User: The target is a bacterial NlpC/P60 family protein: MQAVEGAKVDYKDDFSNVRPGDLLFFGEKKISHVAISLGGKDYIHQSGDVHINSFDPNTQNYNEKNHKKLKAVRRFF
The starting antibody Fv, numbered sequentially along each chain, is: VH: EVQLVESGGGLVQPGGSLRLSCAASGFTSGISYTNWVRQAPGKGLEWVANIINDFNFTYYVDSVRGRFTISRDNAKNSLYLQMNSLRAEDTAVYYCAREVQDDDDDDFYYAPYWGQGTLVTVSS VL: DIQMTQSPSTLSASVGDRVTITCRASQSIDDDLAWYQQKPRKAPKLLIYKASSLQSGVPSRFSGSGSGTEFTLTISSLQPDDFATYYCQQDYSESLTFGGGTKVEIK

A model of the two together, with the target as the first chain:
Amino acid sequence: MQAVEGAKVDYKDDFSNVRPGDLLFFGEKKISHVAISLGGKDYIHQSGDVHINSFDPNTQNYNEKNHKKLKAVRRFF
Amino acid sequence: EVQLVESGGGLVQPGGSLRLSCAASGFTSGISYTNWVRQAPGKGLEWVANIINDFNFTYYVDSVRGRFTISRDNAKNSLYLQMNSLRAEDTAVYYCAREVQDDDDDDFYYAPYWGQGTLVTVSS
Amino acid sequence: DIQMTQSPSTLSASVGDRVTITCRASQSIDDDLAWYQQKPRKAPKLLIYKASSLQSGVPSRFSGSGSGTEFTLTISSLQPDDFATYYCQQDYSESLTFGGGTKVEIK
């Protein structure tokens, strides 16, 4: 019945350690937005509507604003 | 409308433990933080710890790190503050307070929701 | 840590007075500042957020101003209900760092 702090994920530049279900925390100052990883560079989130975006700048769904705001990746078991 | 109710305060000896509860009713949209803020008798407000709503992403003030732990019971819509190795300086009224995002600017937070507080006294 | 310095610590005033309370941050916090009112044995009540935005249900005699490092709470005409302690609080970082408080007492 206890909440446990999620494990820090070292996502590096290539996001190779990021797995489906990892949480992505975005913000400039305080965390202001949360997304769910689909594994690697792909993620799903709600910003008005539900969106699937990528950290891969060569994709049509790359979101540069979110990429610059990524502060932390956490894994909750 | 969000309402917060703290409970679990009491008298405890130095080195003892106590668990506080913050029961919430109502929902807020978007990201929110729930904070523990304490106030020693006759003193000002001091932030203690927080958690991002519905996630185990927590922060603590240095003086309580390693002694205090936030946990959550989703079924009861409640947060807990487990306080171990209590010291006289932890004597205070403990409030939970919820921050919400501004409707027009997701990067701005404010804290309109506070509980009534629960008194913790650490004394021999 | 962002330190918040509030002045004065105590202020004596009469009903109808214009009251000004100041708060200084140890670094720029943009407009990420809130003001609270607290009465004995009660929780703090939010008055102002984002330096100058009035919280719903708060009387218009309360106003806030400032940005960066210097902030002011003003009560244009003090009422009997306004004798209380006031706190500023920065919301720039993850914590809720508070000023030391200003007790507004009846003269």
How does it sit?

Advisor: All structures and outcomes here are computed predictions, not measurements. Heavy-chain Phe55 and Phe57 cover a hydrophobic patch including target Leu23, Phe25, Ile31 and Val34. Target Lys30 lies against heavy-chain Tyr33 and Tyr109 and forms salt bridges with heavy-chain Glu99 and light-chain Asp91. This design is our initial template, the best so far, on which each step builds.

User: Heavy-chain Tyr33 also hydrogen-bonds to target Ile31's backbone, while light-chain Ser93 grazes target Lys30. Are heavy-chain p.Tyr33Asn and light-chain p.Ser93Glu bad news for binding?

Advisor: Yes, predicted binding suffers badly. No reliable pose emerges, and either mutation could be responsible.

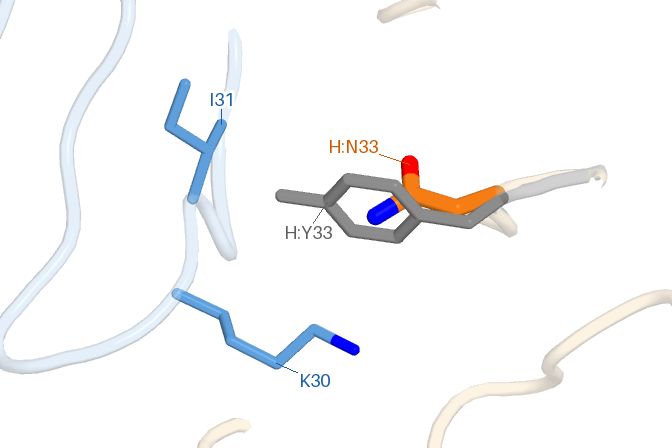
Heavy-chain p.Tyr33Asn overlaid on the template's pose near target Lys30 and Ile31, with old side chains gray, new orange and target residues blue. These views use one predicted model apiece and draw its polar contacts as dashes; the description keeps to bonds found in a majority of the models.

User: Heavy-chain Ile31 contacts target Ser32, Tyr59 brushes target Ile31, and Asp107 bonds with target Ser32 and Lys69. Which way does binding move with p.Ile31Asn, p.Tyr59Trp and p.Asp107Tyr?

Advisor: Downward, in the prediction. The pose is uncertain, though tyrosine cannot replace Asp107's salt bridge, which may contribute.

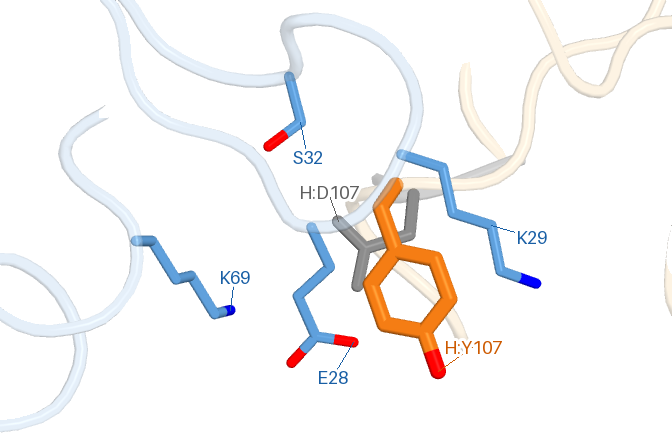
Heavy-chain p.Asp107Tyr with target Glu28, Ser32 and Lys69.

User: Heavy-chain Phe55 covers target Leu23, Phe25 and Val34, Asn56 meets target Glu5, and Tyr109 contacts target Lys30 and Ile31's backbone. Does the p.Phe55Tyr, p.Asn56Gly, p.Tyr109Phe variant bind more tightly than the template?

Advisor: Yes, it is predicted to, and becomes the template. Tyr55 keeps the same partners, Gly56 skims target Val4, and Phe109 rests on target Lys30 and Ser32 without the hydrogen bond. Both rings stay engaged, but no single mutation can be credited.

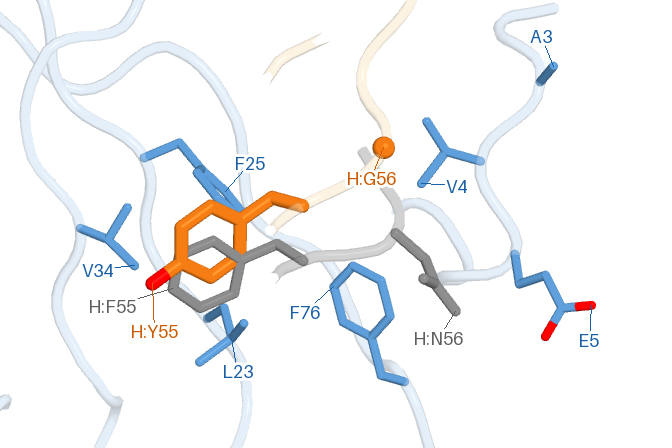
Heavy-chain p.Phe55Tyr and p.Asn56Gly with target Val4, Glu5, Leu23, Phe25 and Val34.

User: Heavy-chain Ile52 leans on target Ile31. After p.Ile52Leu, how well does it bind?

Advisor: Better than before, by prediction, so Leu52 joins the template. It still contacts target Ile31; leucine's different branching may fit this hydrophobic surface more comfortably.

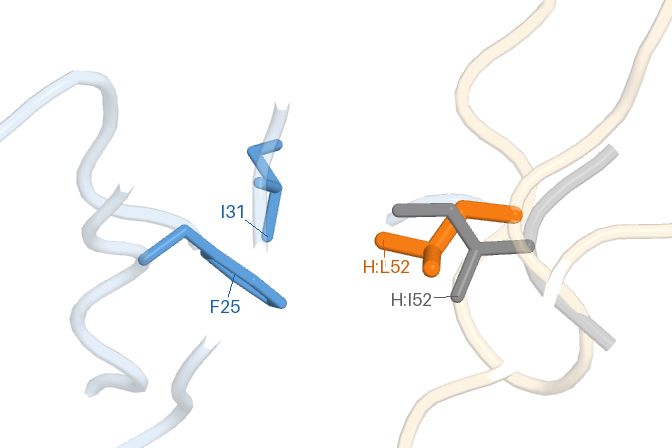
Heavy-chain p.Ile52Leu with target Phe25 and Ile31.

User: Heavy-chain Gln101 hydrogen-bonds to target Ser32's backbone. Is my colleague right that p.Gln101Val binds more poorly?

Advisor: Yes, the prediction agrees. Valine hardly reaches Ser32 and has no polar side-chain group, so the missing hydrogen bond probably explains it.

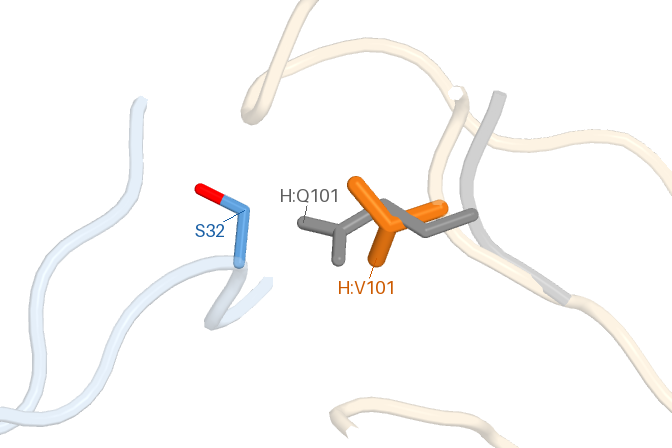
Heavy-chain p.Gln101Val with target Ser32.

User: Give a verdict on heavy-chain p.Tyr33Asn alone, replacing the ring against target Lys30 and Ile31: tighter, looser or the same?

Advisor: Much looser, as modelled. Asn33 only grazes Lys30, the backbone hydrogen bond disappears, and heavy-chain Asp107 stops packing against target Glu28. Asparagine seems too short to stand in for tyrosine.

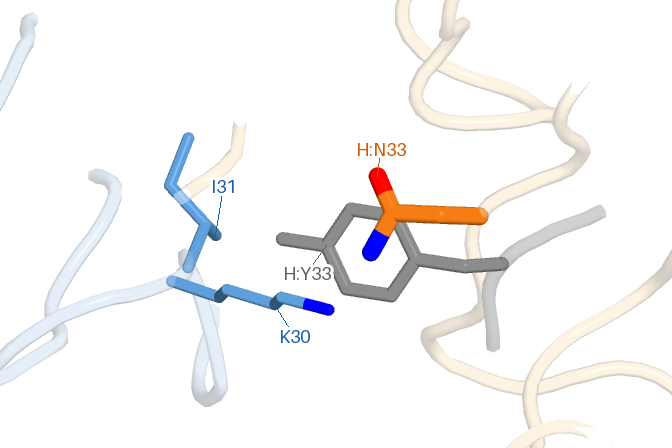
Heavy-chain p.Tyr33Asn with target Lys30 and Ile31.

User: Heavy-chain Tyr33 and light-chain Glu94 both touch target Lys30. Are p.Tyr33Val and p.Glu94Trp, respectively, bad news?

Advisor: Yes, predicted binding drops sharply, with no dependable pose. Removing both a ring and a negative charge around that lysine may be costly, though their shares are unknown.

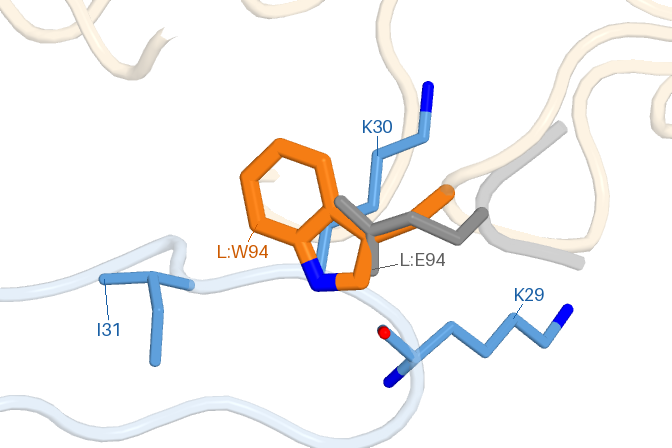
Light-chain p.Glu94Trp with target Lys29, Lys30 and Ile31.

User: Heavy-chain Tyr55 covers the hydrophobic patch, and Asp107 bonds with target Ser32 and Lys69 beside the like-charged Glu28. Where does binding go with p.Tyr55Glu and p.Asp107Asn?

Advisor: Steeply downward, in the model. Glu55 keeps target Phe25 and Val34 but loses Leu23. Asn107 hydrogen-bonds to target Glu28 and Ser32 but forfeits the salt bridge. Charge on the patch and the missing bridge plausibly outweigh any relief from repulsion.

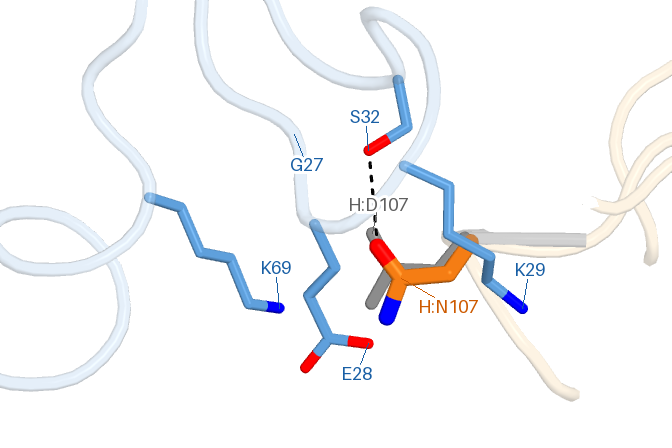
Heavy-chain p.Asp107Asn with target Glu28, Ser32 and Lys69.

User: Light-chain Tyr92 lies against target Lys29. Does light-chain p.Tyr92Arg, with p.Tyr55Asp at the heavy chain's patch contact, bind more tightly than the template?

Advisor: No, far less tightly, by prediction. Asp55 leaves its hydrophobic partners and merely brushes target Phe76, while Arg92 puts positive charge beside Lys29. Either could hurt.

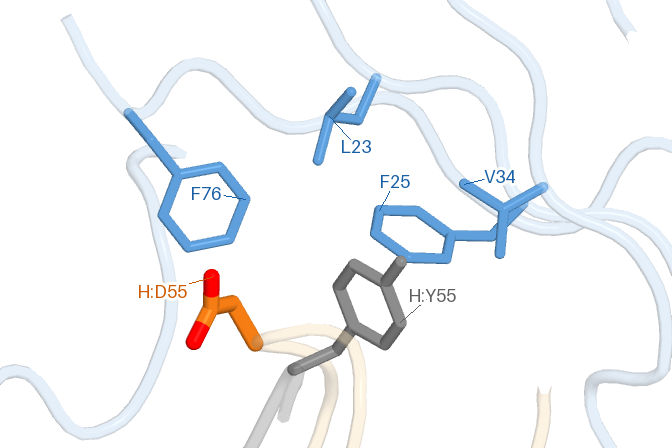
Heavy-chain p.Tyr55Asp with target Leu23, Phe25, Val34 and Phe76.

User: Heavy-chain Thr58 has no steady target contact, and Asp106 skims target Ser32. How is binding after p.Thr58Pro and p.Asp106Ser?

Advisor: It is predicted to improve, and both enter the template. Pro58 and Ser106 only graze target Glu5 and Ser32, respectively, but heavy-chain Asp105 gains a hydrogen bond to target Ser47. The benefit may come indirectly, through loop shape.

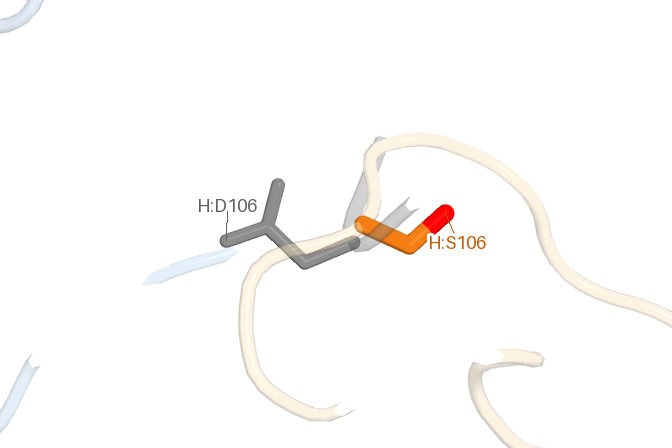
Heavy-chain p.Asp106Ser, with no target residue close enough to draw.

User: Heavy-chain Tyr33 rests on target Lys30, and Asp107 pairs with target Lys69. My colleague expects p.Tyr33Lys with p.Asp107Asn to bind more poorly. True?

Advisor: Yes, predicted binding is far weaker, and no trustworthy pose forms. Both mutations make the binder more positive near target lysines, which is probably unfavorable.

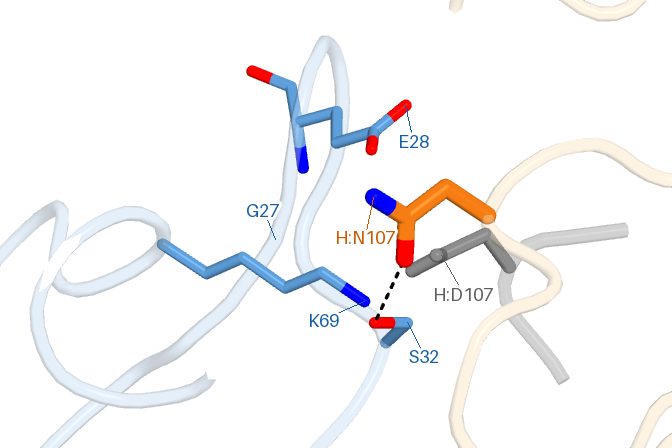
Heavy-chain p.Asp107Asn with target Glu28, Ser32 and Lys69.

User: Heavy-chain Tyr55 sits on the patch, while Pro58 and Ser106 brush target Glu5 and Ser32. Your verdict on p.Tyr55Phe, p.Pro58Leu and p.Ser106Asp?

Advisor: Looser, as computed. Phe55 keeps the patch contacts, Leu58 meets target Ala3, and Asp106 grazes Ser32. Heavy-chain Arg72 gains a salt bridge to Glu5, but heavy-chain Asp105 loses its bond to target Ser47, which may matter more.

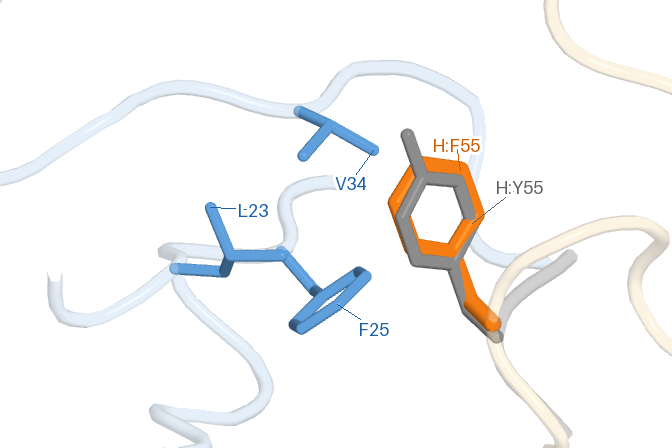
Heavy-chain p.Tyr55Phe with target Leu23, Phe25 and Val34.

User: Is heavy-chain p.Tyr33Lys alone bad news, where the tyrosine meets target Lys30 and Ile31?

Advisor: Yes, predicted binding suffers severely, even with heavy-chain Asp107 intact. No convincing pose appears. The ring is gone, and repulsion from Lys30 may compound that loss.

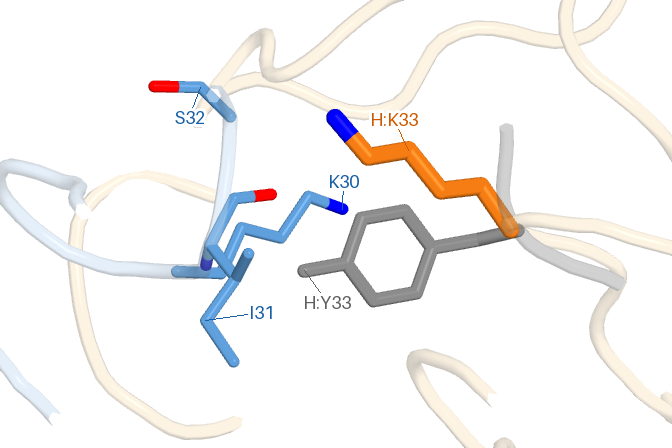
Heavy-chain p.Tyr33Lys overlaid on the template's pose near target Lys30, Ile31 and Ser32.

User: Heavy-chain Ile31 contacts target Ser32 and Val34, Gly56 skims target Glu5, and Phe57 spans target Phe25, Ile31, Ala72 and Arg74. Which direction with p.Ile31His, p.Gly56His and p.Phe57Asn?

Advisor: Far downward, the prediction says, and the pose is unresolved. Losing Phe57's broad packing is a plausible cause, but this step doesn't isolate it.

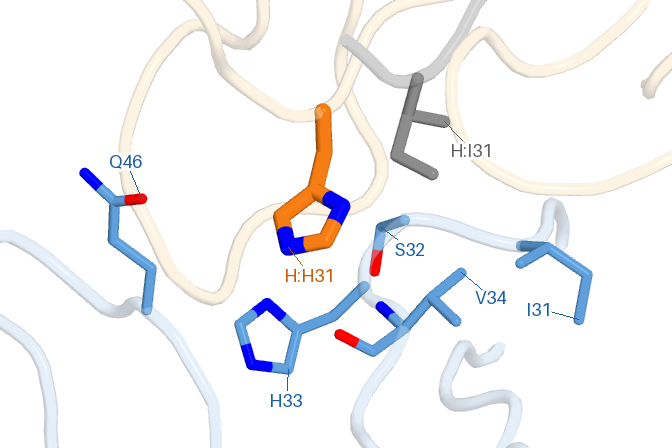
Heavy-chain p.Ile31His with target Ile31, Ser32, His33 and Val34.

User: Heavy-chain Leu52 now touches target Phe25 and Ile31, and Pro58 grazes target Glu5. Does p.Leu52Tyr with p.Pro58Ser bind more tightly than the template?

Advisor: No, it is predicted to bind much less tightly. Tyr52 keeps target Ile31 but trades Phe25 for Ser32 and a hydrogen bond to His33's backbone, while Ser58 makes no lasting contact. Heavy-chain Asp104 gains target contacts and heavy-chain Ile31 loses Ser32, suggesting that the bulkier ring may shift the fit.

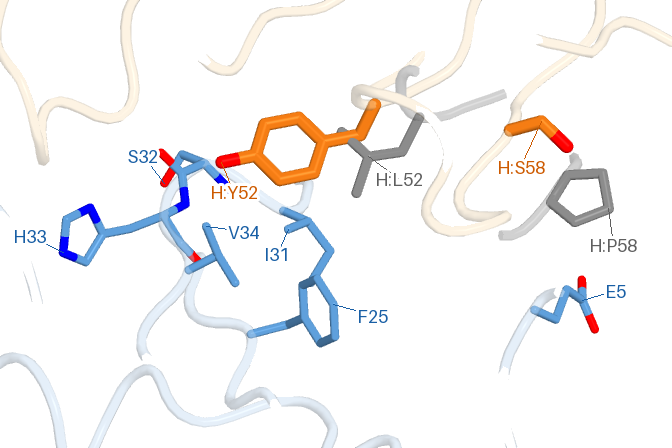
Heavy-chain p.Leu52Tyr and p.Pro58Ser with target Glu5, Phe25, Ile31, Ser32 and His33.

User: Heavy-chain Tyr33 packs against target Lys30 and bonds to Ile31's backbone. How is binding after p.Tyr33His?

Advisor: Much worse, by prediction, although His33 keeps both interactions. Elsewhere, heavy-chain Ile31 loses target Val34 and heavy-chain Asp105 loses its bond to target Ser47. Tyrosine's particular size and reach may hold the wider interface in position.

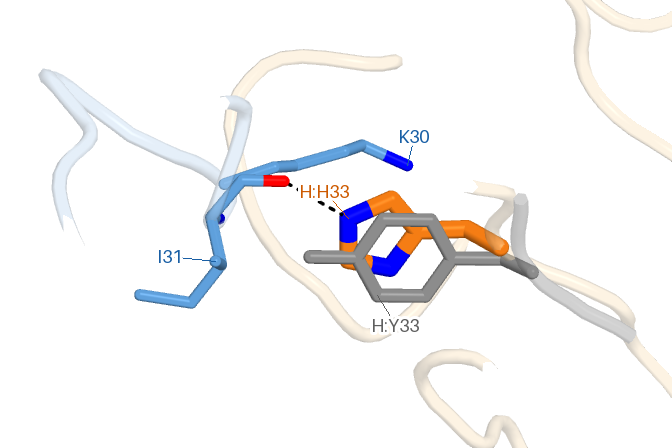
Heavy-chain p.Tyr33His with target Lys30 and Ile31.

User: Heavy-chain Phe57 spans target Phe25, Ile31, Ala72 and Arg74, and Asp107 bonds with target Ser32 and Lys69. Is my colleague right that p.Phe57Tyr with p.Asp107His binds more poorly?

Advisor: Yes, by a wide predicted margin. Tyr57 keeps the same partners, whereas His107 loses both bonds and only brushes target Glu28 and Ser32. That points toward position 107 without clearing the new hydroxyl.

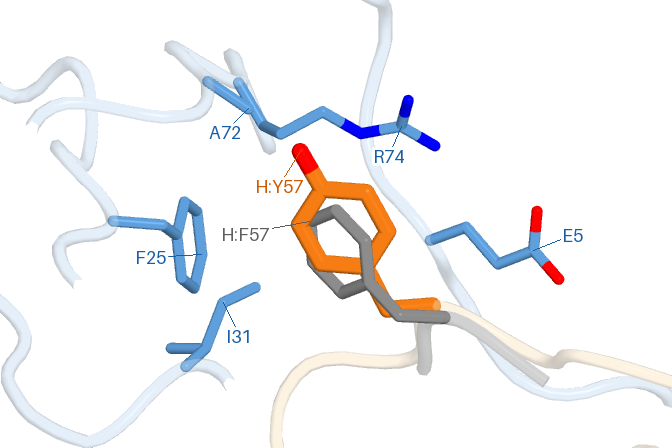
Heavy-chain p.Phe57Tyr with target Phe25, Ile31, Ala72 and Arg74.

User: Heavy-chain Phe57 covers the patch, Glu99 forms a salt bridge with target Lys30, and Phe109 contacts target Lys30 and Ser32. Tighter, looser or the same with p.Phe57Gln, p.Glu99Tyr and p.Phe109Tyr?

Advisor: Far looser, as predicted, with no credible pose. Giving up both an aromatic contact and a salt bridge probably contributes.

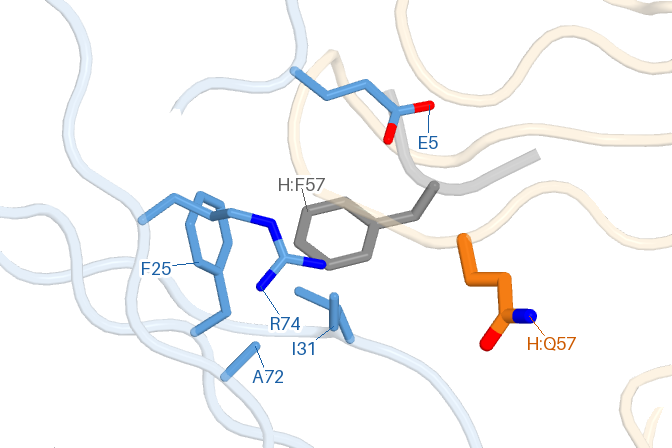
Heavy-chain p.Phe57Gln overlaid on the template's pose near target Phe25, Ile31, Ala72 and Arg74.

User: Which design comes out best?

Advisor: The template carrying heavy-chain p.Ile52Leu, p.Phe55Tyr, p.Asn56Gly, p.Thr58Pro, p.Asp106Ser and p.Tyr109Phe. It is predicted to bind far better than the start, with moderate confidence in its modelled interface.
Its sequence is: VH: EVQLVESGGGLVQPGGSLRLSCAASGFTSGISYTNWVRQAPGKGLEWVANILNDYGFPYYVDSVRGRFTISRDNAKNSLYLQMNSLRAEDTAVYYCAREVQDDDDSDFFYAPYWGQGTLVTVSS VL: DIQMTQSPSTLSASVGDRVTITCRASQSIDDDLAWYQQKPRKAPKLLIYKASSLQSGVPSRFSGSGSGTEFTLTISSLQPDDFATYYCQQDYSESLTFGGGTKVEIK

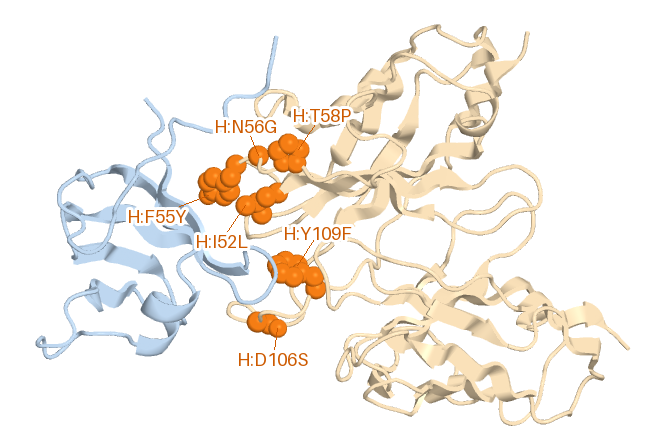
The final complex, with the target pale blue, the binder pale orange and side chains differing from the start as orange spheres.

User: What does this target want from a binder?

Advisor: The predictions favor surrounding target Lys30 with rings and acids: heavy-chain Tyr33, Phe109 and Glu99, and light-chain Asp91 and Glu94. Tyr33 has the clearest support, since asparagine, lysine and histidine each fare far worse on their own. On the hydrophobic patch, they favor heavy-chain leucine at 52 and aromatics at 55 and 57. Around target Ser32, Ser47 and Lys69, they favor the polar bonds of heavy-chain Gln101, Asp105 and Asp107.

They argue against replacing Tyr33 or losing Gln101's hydrogen bond. Less directly, because those mutations come in combinations, they disfavor small polar or charged residues on the patch, a bulky ring at heavy-chain 52, removing Asp107's charge, and adding positive charge beside target Lys29 or Lys30.